Side-chain changes in a minibinder designed against a MarR family regulator

The target was a DNA-binding transcriptional regulator of the MarR family.

Target sequence: MNKQHNIVDLARELGRAISEMRTFMRQNLQVKIREQNVDITFELLEILGILFRKDGVNQQEIADVIVKDKSSMTYLIDNLEKRGMVERREDQNDRRSKLIYLTEKGRALEKELNPWIREMYEKATMGMEMNDLQVALSQIQKMNENLRKQ

Starting minibinder sequence: GDEEAEKMYESLLERIWDNEEKLAEFAEDPGDDLRDEVLELTEKFYDIEDALINYKAEEGVNKERVEDLLKEFEEVEKEMNEVIRRR

Co-folded model of the target and the binder:
Amino acid sequence: MNKQHNIVDLARELGRAISEMRTFMRQNLQVKIREQNVDITFELLEILGILFRKDGVNQQEIADVIVKDKSSMTYLIDNLEKRGMVERREDQNDRRSKLIYLTEKGRALEKELNPWIREMYEKATMGMEMNDLQVALSQIQKMNENLRKQ
Amino acid sequence: GDEEAEKMYESLLERIWDNEEKLAEFAEDPGDDLRDEVLELTEKFYDIEDALINYKAEEGVNKERVEDLLKEFEEVEKEMNEVIRRR
Repeated sequence: MNKQHNIVDLARELGRAISEMRTFMRQNLQVKIREQNVDITFELLEILGILFRKDGVNQQEIADVIVKDKSSMTYLIDNLEKRGMVERREDQNDRRSKLIYLTEKGRALEKELNPWIREMYEKATMGMEMNDLQVALSQIQKMNENLRKQ
Repeated sequence: GDEEAEKMYESLLERIWDNEEKLAEFAEDPGDDLRDEVLELTEKFYDIEDALINYKAEEGVNKERVEDLLKEFEEVEKEMNEVIRRR
């Protein structure tokens, strides 16, 4: 740790590093997606990633995770639905909301992409300790929480 | 859509991909003072690519949409060339 840094300067460096990591991840996956001629964008893949982990998520829950406004999220979900990757179903607990589910085609895509996504994260975490990654995760989550508040 | 618009779409997509690859090669060793600019340019090209592909999926290929994105792409391409030239 460098005592010459103040916390704001270090937080700016961390923010830049996070942006850099996202760009490298996008580059890595873009190459794989192009090679397999998969007609999907990184933005759409981010949404599918949430659904790969948990099916039957309402649109607002997805928007909150990806940090998108409602109209942008509707556009992207419509895009996935037109591609046959997802479908909307009525939420029995909230008739004003629909749940987003992966189709069979969406699940097939998950199986195709999963080895690439795993390989990418294995490369990214090479030489890292579990405990250090858990701390990084919690700290970034706390920063995100602070920014979401007024 | 329009067969001409489809050709414009494919041509623009190929040019975007070419520039993304060029930036990726440059990004391997851009120097400290250029790193932030390279990241911003890379994200701009990806955003144009995403928009181009998403518009096609939503509306079909639309000549006006492709032309608008082409203008945006050419501005980013010019900016990229200036950054590369300064090295």

All structures and binding effects described here were predicted by computation, and none was measured experimentally.

Trial 1 made the change Y55M in the binder's second helix, and the variant ranked worse than the starting design. Y55 had rested against target Y75 and formed a backbone hydrogen bond with it. With the flexible methionine in its place, no reliable binding arrangement was predicted.

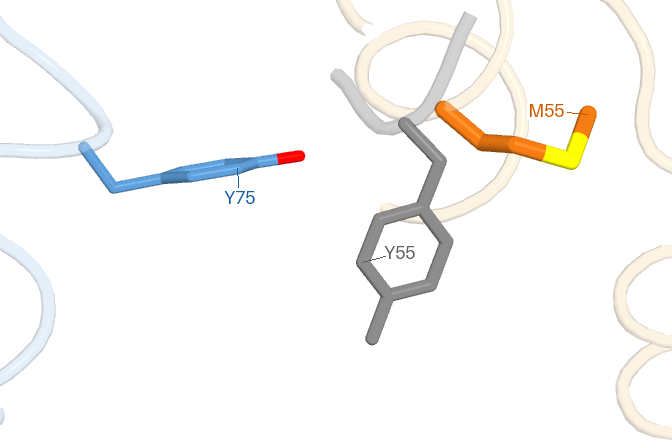
Y55M beside target Y75, with the old side chain in gray, the new one in orange and target residues in blue. Here and below, any dashes link polar atoms that lie close in one sampled model; the text goes by what most predictions agree on, which may be fewer bonds.

Trial 2 tested Y55I, and predicted binding was stronger. Isoleucine only grazed target Y75, but binder E58 gained a hydrogen bond to that residue and gave up both a backbone hydrogen bond to target K82 and its position near the like-charged target D78. Binder I53 added a backbone hydrogen bond to target R83. Since methionine had also removed the ring, the benefit probably came from the way the branched isoleucine let its neighbors settle. This variant became the current lead.

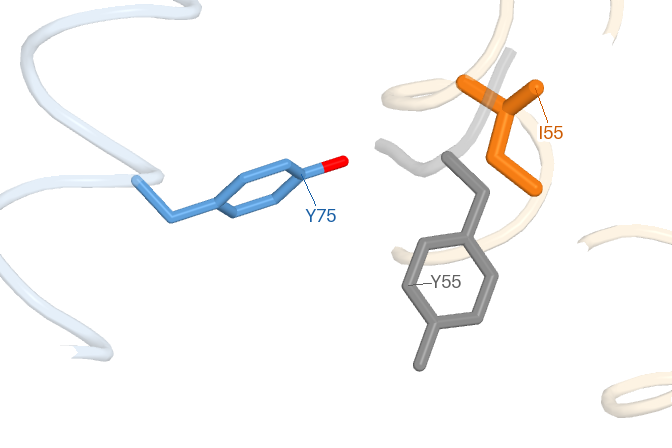
Y55I beside target Y75.

In trial 3, D68A scored below the current lead. The position lay in the binder's third helix, and neither aspartate nor alanine kept a persistent contact with the target, so the contacts did not explain the decline.

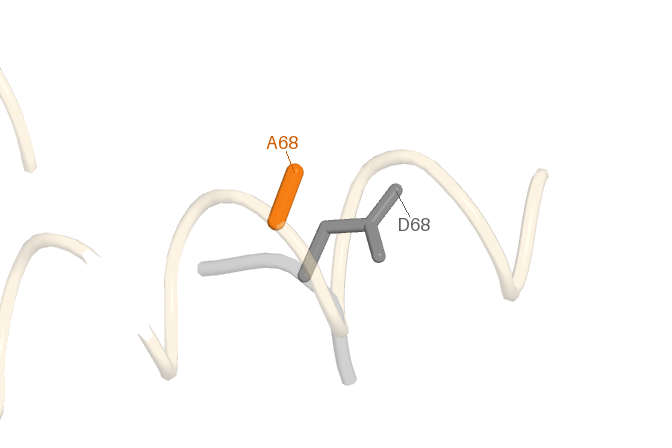
D68A, with no target residue near enough to be drawn.

Trial 4 introduced Y46F, which was expected to be a weaker binder. Y46, in the second helix, had lain against target R26, Q27 and Q30, with a hydrogen bond to Q27 and a backbone hydrogen bond to R26. Phenylalanine lacks only the hydroxyl group, yet the complex could no longer be modelled with confidence, suggesting that the hydroxyl mattered in this design.

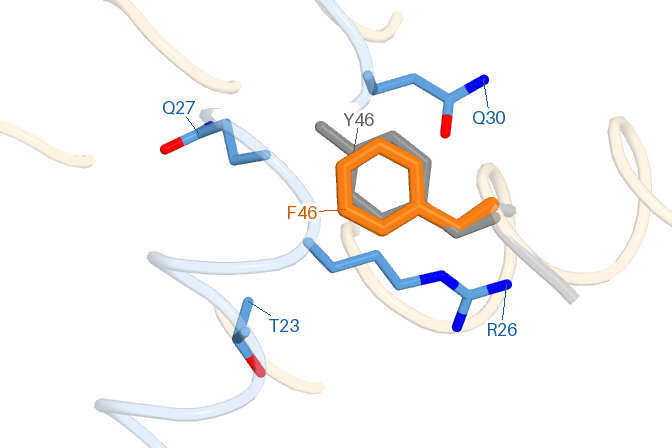
Y46F with target T23, R26, Q27 and Q30.

Trial 5 combined I53Y/N54I/A57S and ranked far worse. In the current lead, binder I53 touched target T41, and A57 touched target R83. Binder N54 hydrogen-bonded to target T41 and N79 while fitting against L44 and Y75. The variant had no dependable placement. Losing the N54 amide was one plausible cause, but the changes were not tested separately.

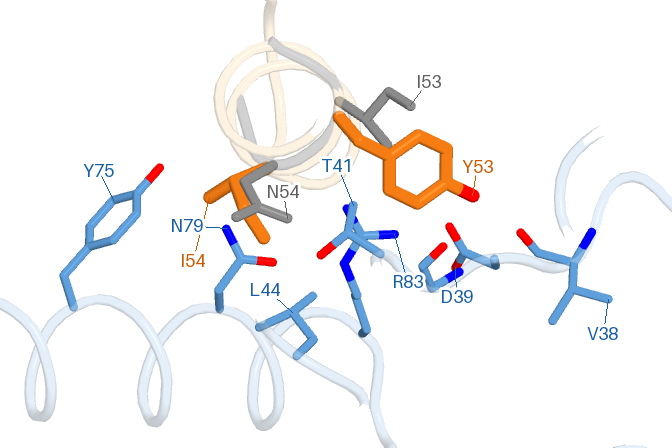
I53Y and N54I laid onto the earlier design's pose, near target T41, L44, Y75, N79 and R83.

With R35E/E43W/A57L in trial 6, predicted affinity decreased sharply. Binder R35 had formed a salt bridge with target E20, though it also lay near the like-charged target R16. Binder E43 had paired with target R26 and hydrogen-bonded to target T23. The changes removed the charges needed for those salt bridges and added bulk beside target R83. No clear binding mode remained, and the loss could not be assigned to one change.

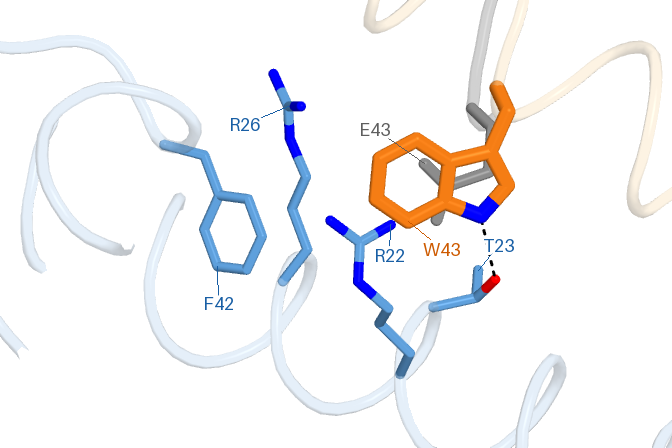
E43W with target R22, T23, R26 and F42.

Trial 7, L39V/D50N/E58D, also scored far below the current lead. Binder L39 had covered target E20 and T23, and E58 had hydrogen-bonded to target Y75. Binder D50 had formed a salt bridge with target R26 and hydrogen bonds to target Q30 and the backbone of target E43. Shortening L39 and E58 while neutralizing D50 may have weakened several parts of the interface at once, and the predicted placement became uncertain.

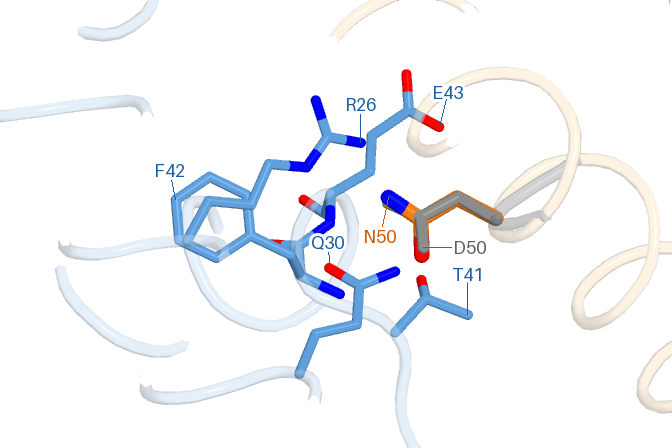
D50N laid onto the earlier design's pose, near target R26, Q30, T41, F42 and E43.

Trial 8 tested Y46H alone, and predicted binding was much weaker. Histidine is smaller and more polar than tyrosine, and it probably could not reproduce the ring's fit against target R26, Q27 and Q30. No trustworthy complex was obtained.

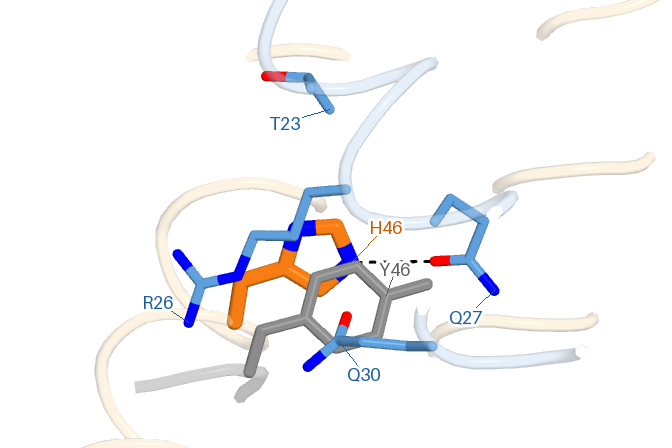
Y46H with target T23, R26, Q27 and Q30.

In trial 9, A57L on its own ranked far worse. The methyl group of A57 had sat against target R83, and with leucine the binder found no well-defined position, which suggested there was little spare room. This change alone could have accounted for the result of trial 6.

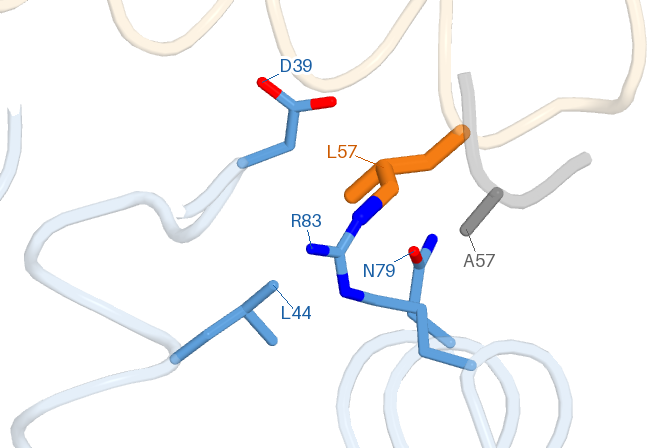
A57L with target D39, L44, N79 and R83.

Trial 10 made the change E20R in the binder's first helix, and the variant was expected to be a much weaker binder. Binder E20 had formed a salt bridge with target R34. Reversing its charge presumably turned that attraction into repulsion, and the binding arrangement was no longer reliably predicted.

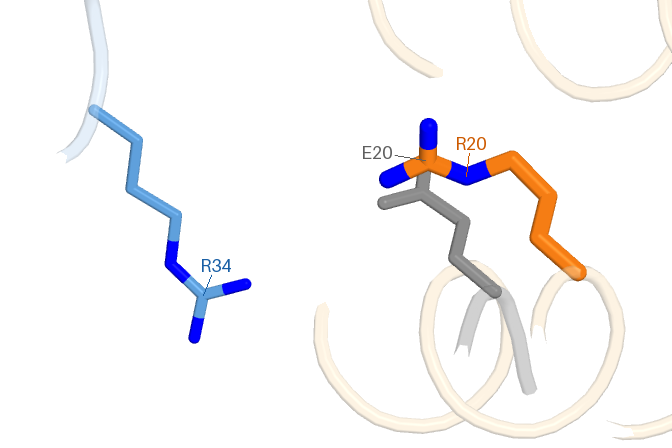
E20R near target R34.

Trial 11 introduced A57E, and predicted affinity fell steeply. A glutamate might in principle have paired with target R83, which the alanine had touched, but no convincing complex formed. Poor results with both an acidic and a hydrophobic replacement pointed to size as the likelier constraint.

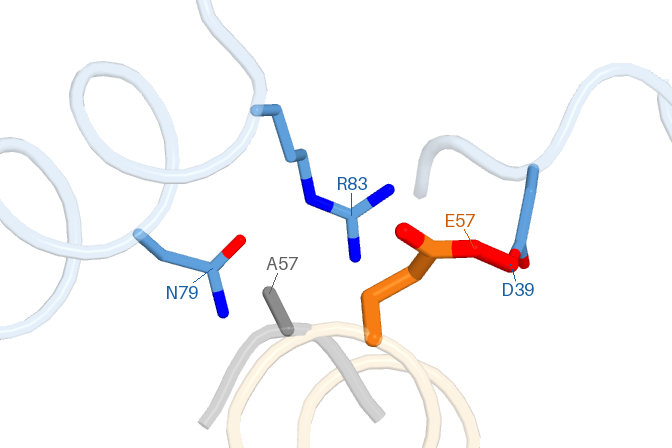
A57E with target D39, N79 and R83.

D50E, in trial 12, scored far below the current lead. It kept the negative charge but lengthened the side chain, and the binder's placement became unreliable. The shorter aspartate apparently held its carboxylate at a suitable distance for target R26, Q30 and the backbone of target E43.

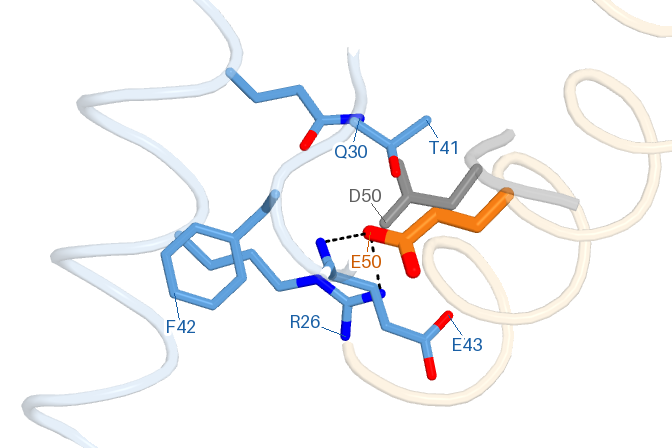
D50E with target R26, Q30, T41, F42 and E43.

Trial 13 combined W17D/Y46S/D50S, and predicted binding was far weaker. The changes removed the tryptophan that lay against target R34, the ring over target R26, Q27 and Q30, and the D50 charge that paired with target R26. No binding mode was well supported, and the share of each change remained unknown.

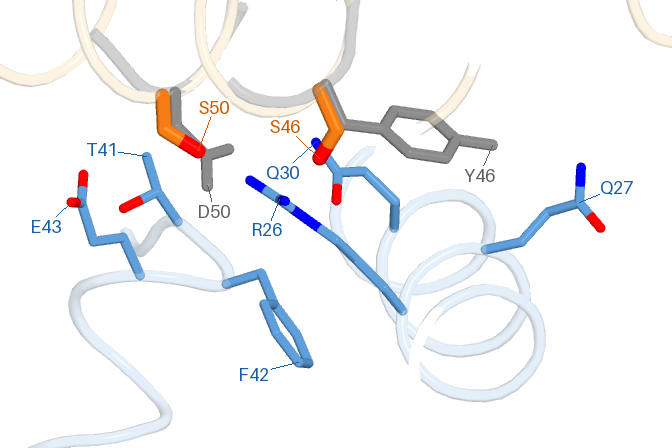
Y46S and D50S laid onto the earlier design's pose, near target R26, Q27, Q30, T41 and E43.

In trial 14, E21D/Y46F/I53K ranked better. Binder E21 had made no lasting contact, whereas D21 formed a salt bridge with target R34, and binder E20 and E49 lost theirs to that arginine. F46 stayed against target R26, Q27 and Q30 without the tyrosine's hydrogen bonds. K53 kept the contacts of I53 with target T41 and R83, and binder N54 gained a hydrogen bond to R83. Because Y46F alone had ranked worse, the gain probably depended on one or both accompanying changes. All three were carried forward in the new current lead.

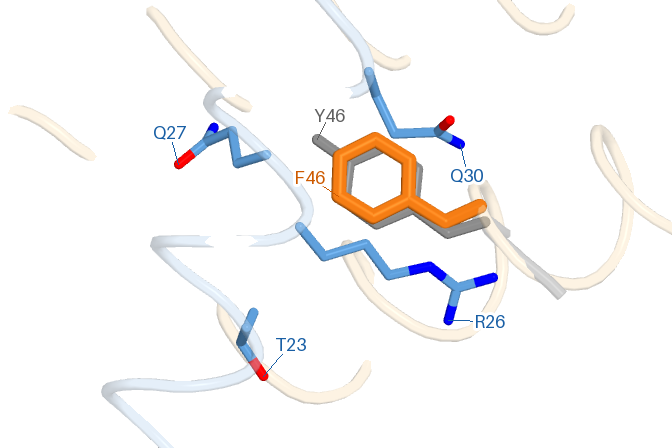
Y46F with target T23, R26, Q27 and Q30.

Trial 15 tested D50E in this new background, and predicted affinity decreased. E50 kept the salt bridge to target R26 and the contact with target T41, added a hydrogen bond to the backbone of target F42, and remained near the like-charged target E43. These contacts did not explain the decline, although the preference for aspartate agreed with trial 12.

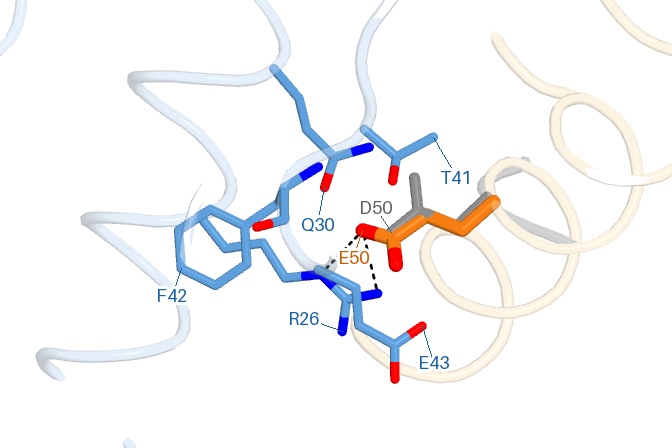
D50E with target R26, Q30, T41, F42 and E43.

Trial 16, L39D/E49D/A57L, ranked far worse. It put an acid where binder L39 had lain against the acidic target E20, shortened a residue that only brushed target Q30, and again enlarged the side chain facing target R83. The complex could not be placed with confidence. Given trial 9, A57L may have been sufficient, leaving the other changes unresolved.

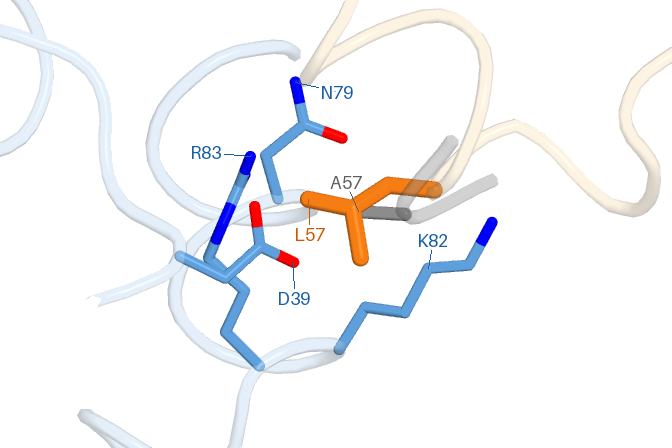
A57L with target D39, N79, K82 and R83.

Trial 17 made the change D50I, which was expected to be a much weaker binder. Isoleucine could not replace the salt bridge to target R26, and no credible binding arrangement emerged. Together with the glutamate variants, this suggested that the position needed both negative charge and a short side chain.

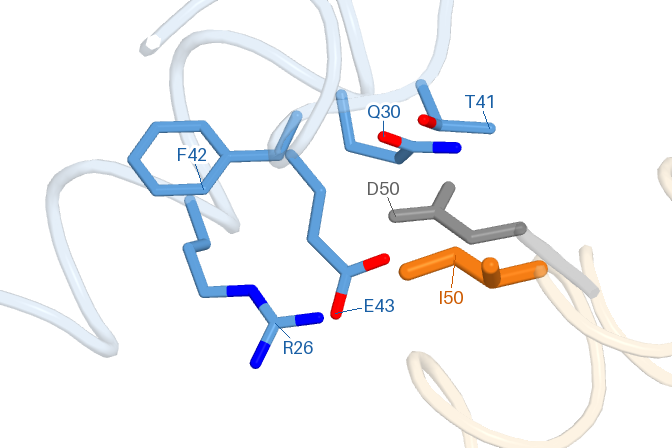
D50I with target R26, Q30, T41, F42 and E43.

With E58L in trial 18, predicted affinity increased. Binder E58 had offered a hydrogen bond to target Y75, whereas leucine nestled against target Y75, D78, N79 and K82. Binder E59 took over hydrogen bonding to Y75. Binder N54 exchanged contact with Y75 for closer contact with target T41, and binder R35 settled against target E20. Leucine probably suited the tyrosine ring and the hydrocarbon portions of the nearby side chains, and it removed an acid from the vicinity of target D78. This variant became the current lead.

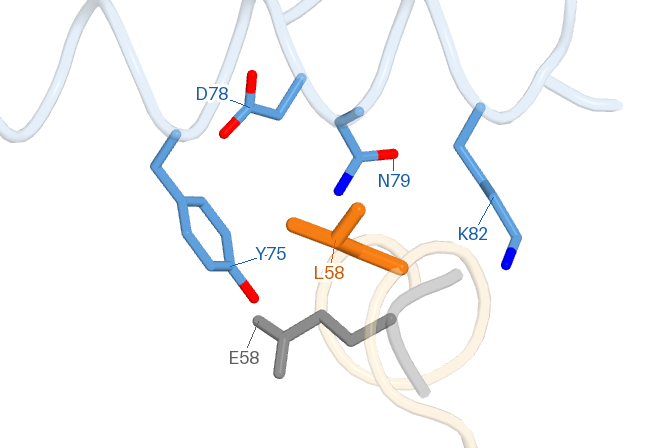
E58L with target Y75, D78, N79 and K82.

Trial 19 introduced A57W, which scored far below the current lead. Tryptophan kept the contact with target R83, reached and hydrogen-bonded to target D39, and made a backbone hydrogen bond to target K82. However, binder D50 lost its hydrogen bond to target Q30, and binder N54 no longer fitted against target T41 and L44. The large ring appeared to gain local contacts at the expense of the fit along the helix.

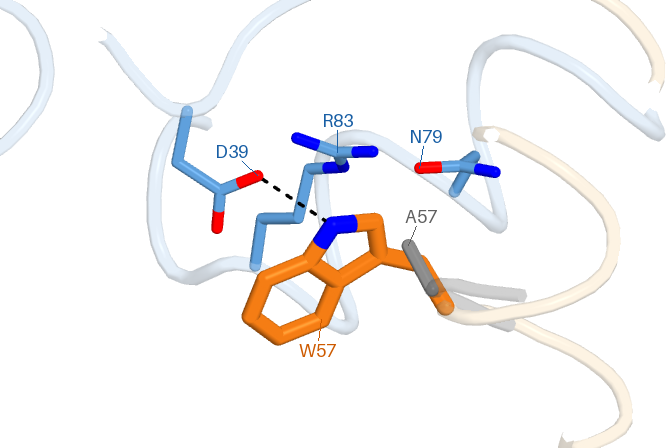
A57W with target D39, N79 and R83.

The best design overall was that of trial 18, carrying E21D/Y46F/I53K/Y55I/E58L. It ranked far better than the starting design, and its interface was predicted with confidence.

Final minibinder sequence: GDEEAEKMYESLLERIWDNEDKLAEFAEDPGDDLRDEVLELTEKFFDIEDALKNIKALEGVNKERVEDLLKEFEEVEKEMNEVIRRR

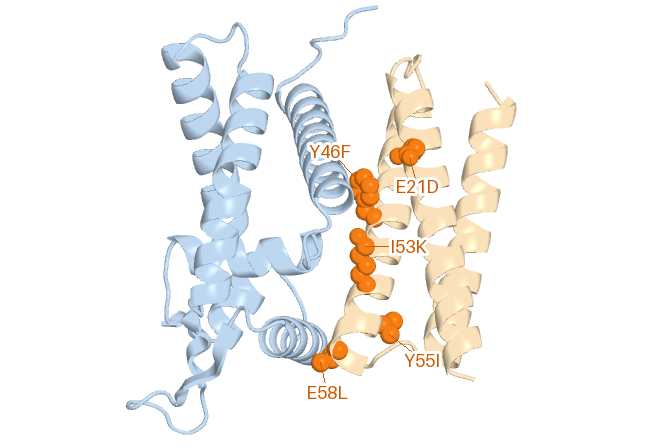
The whole final complex, with the target in pale blue, the binder in pale orange and side chains that differ from the start as orange spheres.

For this target, the predictions favored an interface carried mainly by the binder's second helix. Binder E43, D47 and D50 supplied acids around target R26, and aspartate was preferred at position 50. An aromatic ring at position 46 covered target R26, Q27 and Q30, with tyrosine preferred in the earlier design and phenylalanine accepted alongside D21 and K53. Binder N54 provided a polar amide near target T41, E43 and R83, while the small A57 fitted against R83. Leucine was favored at position 58, against target Y75 to K82, and isoleucine at position 55, despite little direct contact. Binder R35 and L39 met target E20, and W17 and an acid from the first helix met target R34, although R35, L39, W17, E43 and N54 were varied only in combinations and D47 not at all. The predictions argued against larger residues at binder position 57, a longer or hydrophobic residue at 50, histidine at 46, methionine at 55, alanine at 68, and a positive charge facing target R34.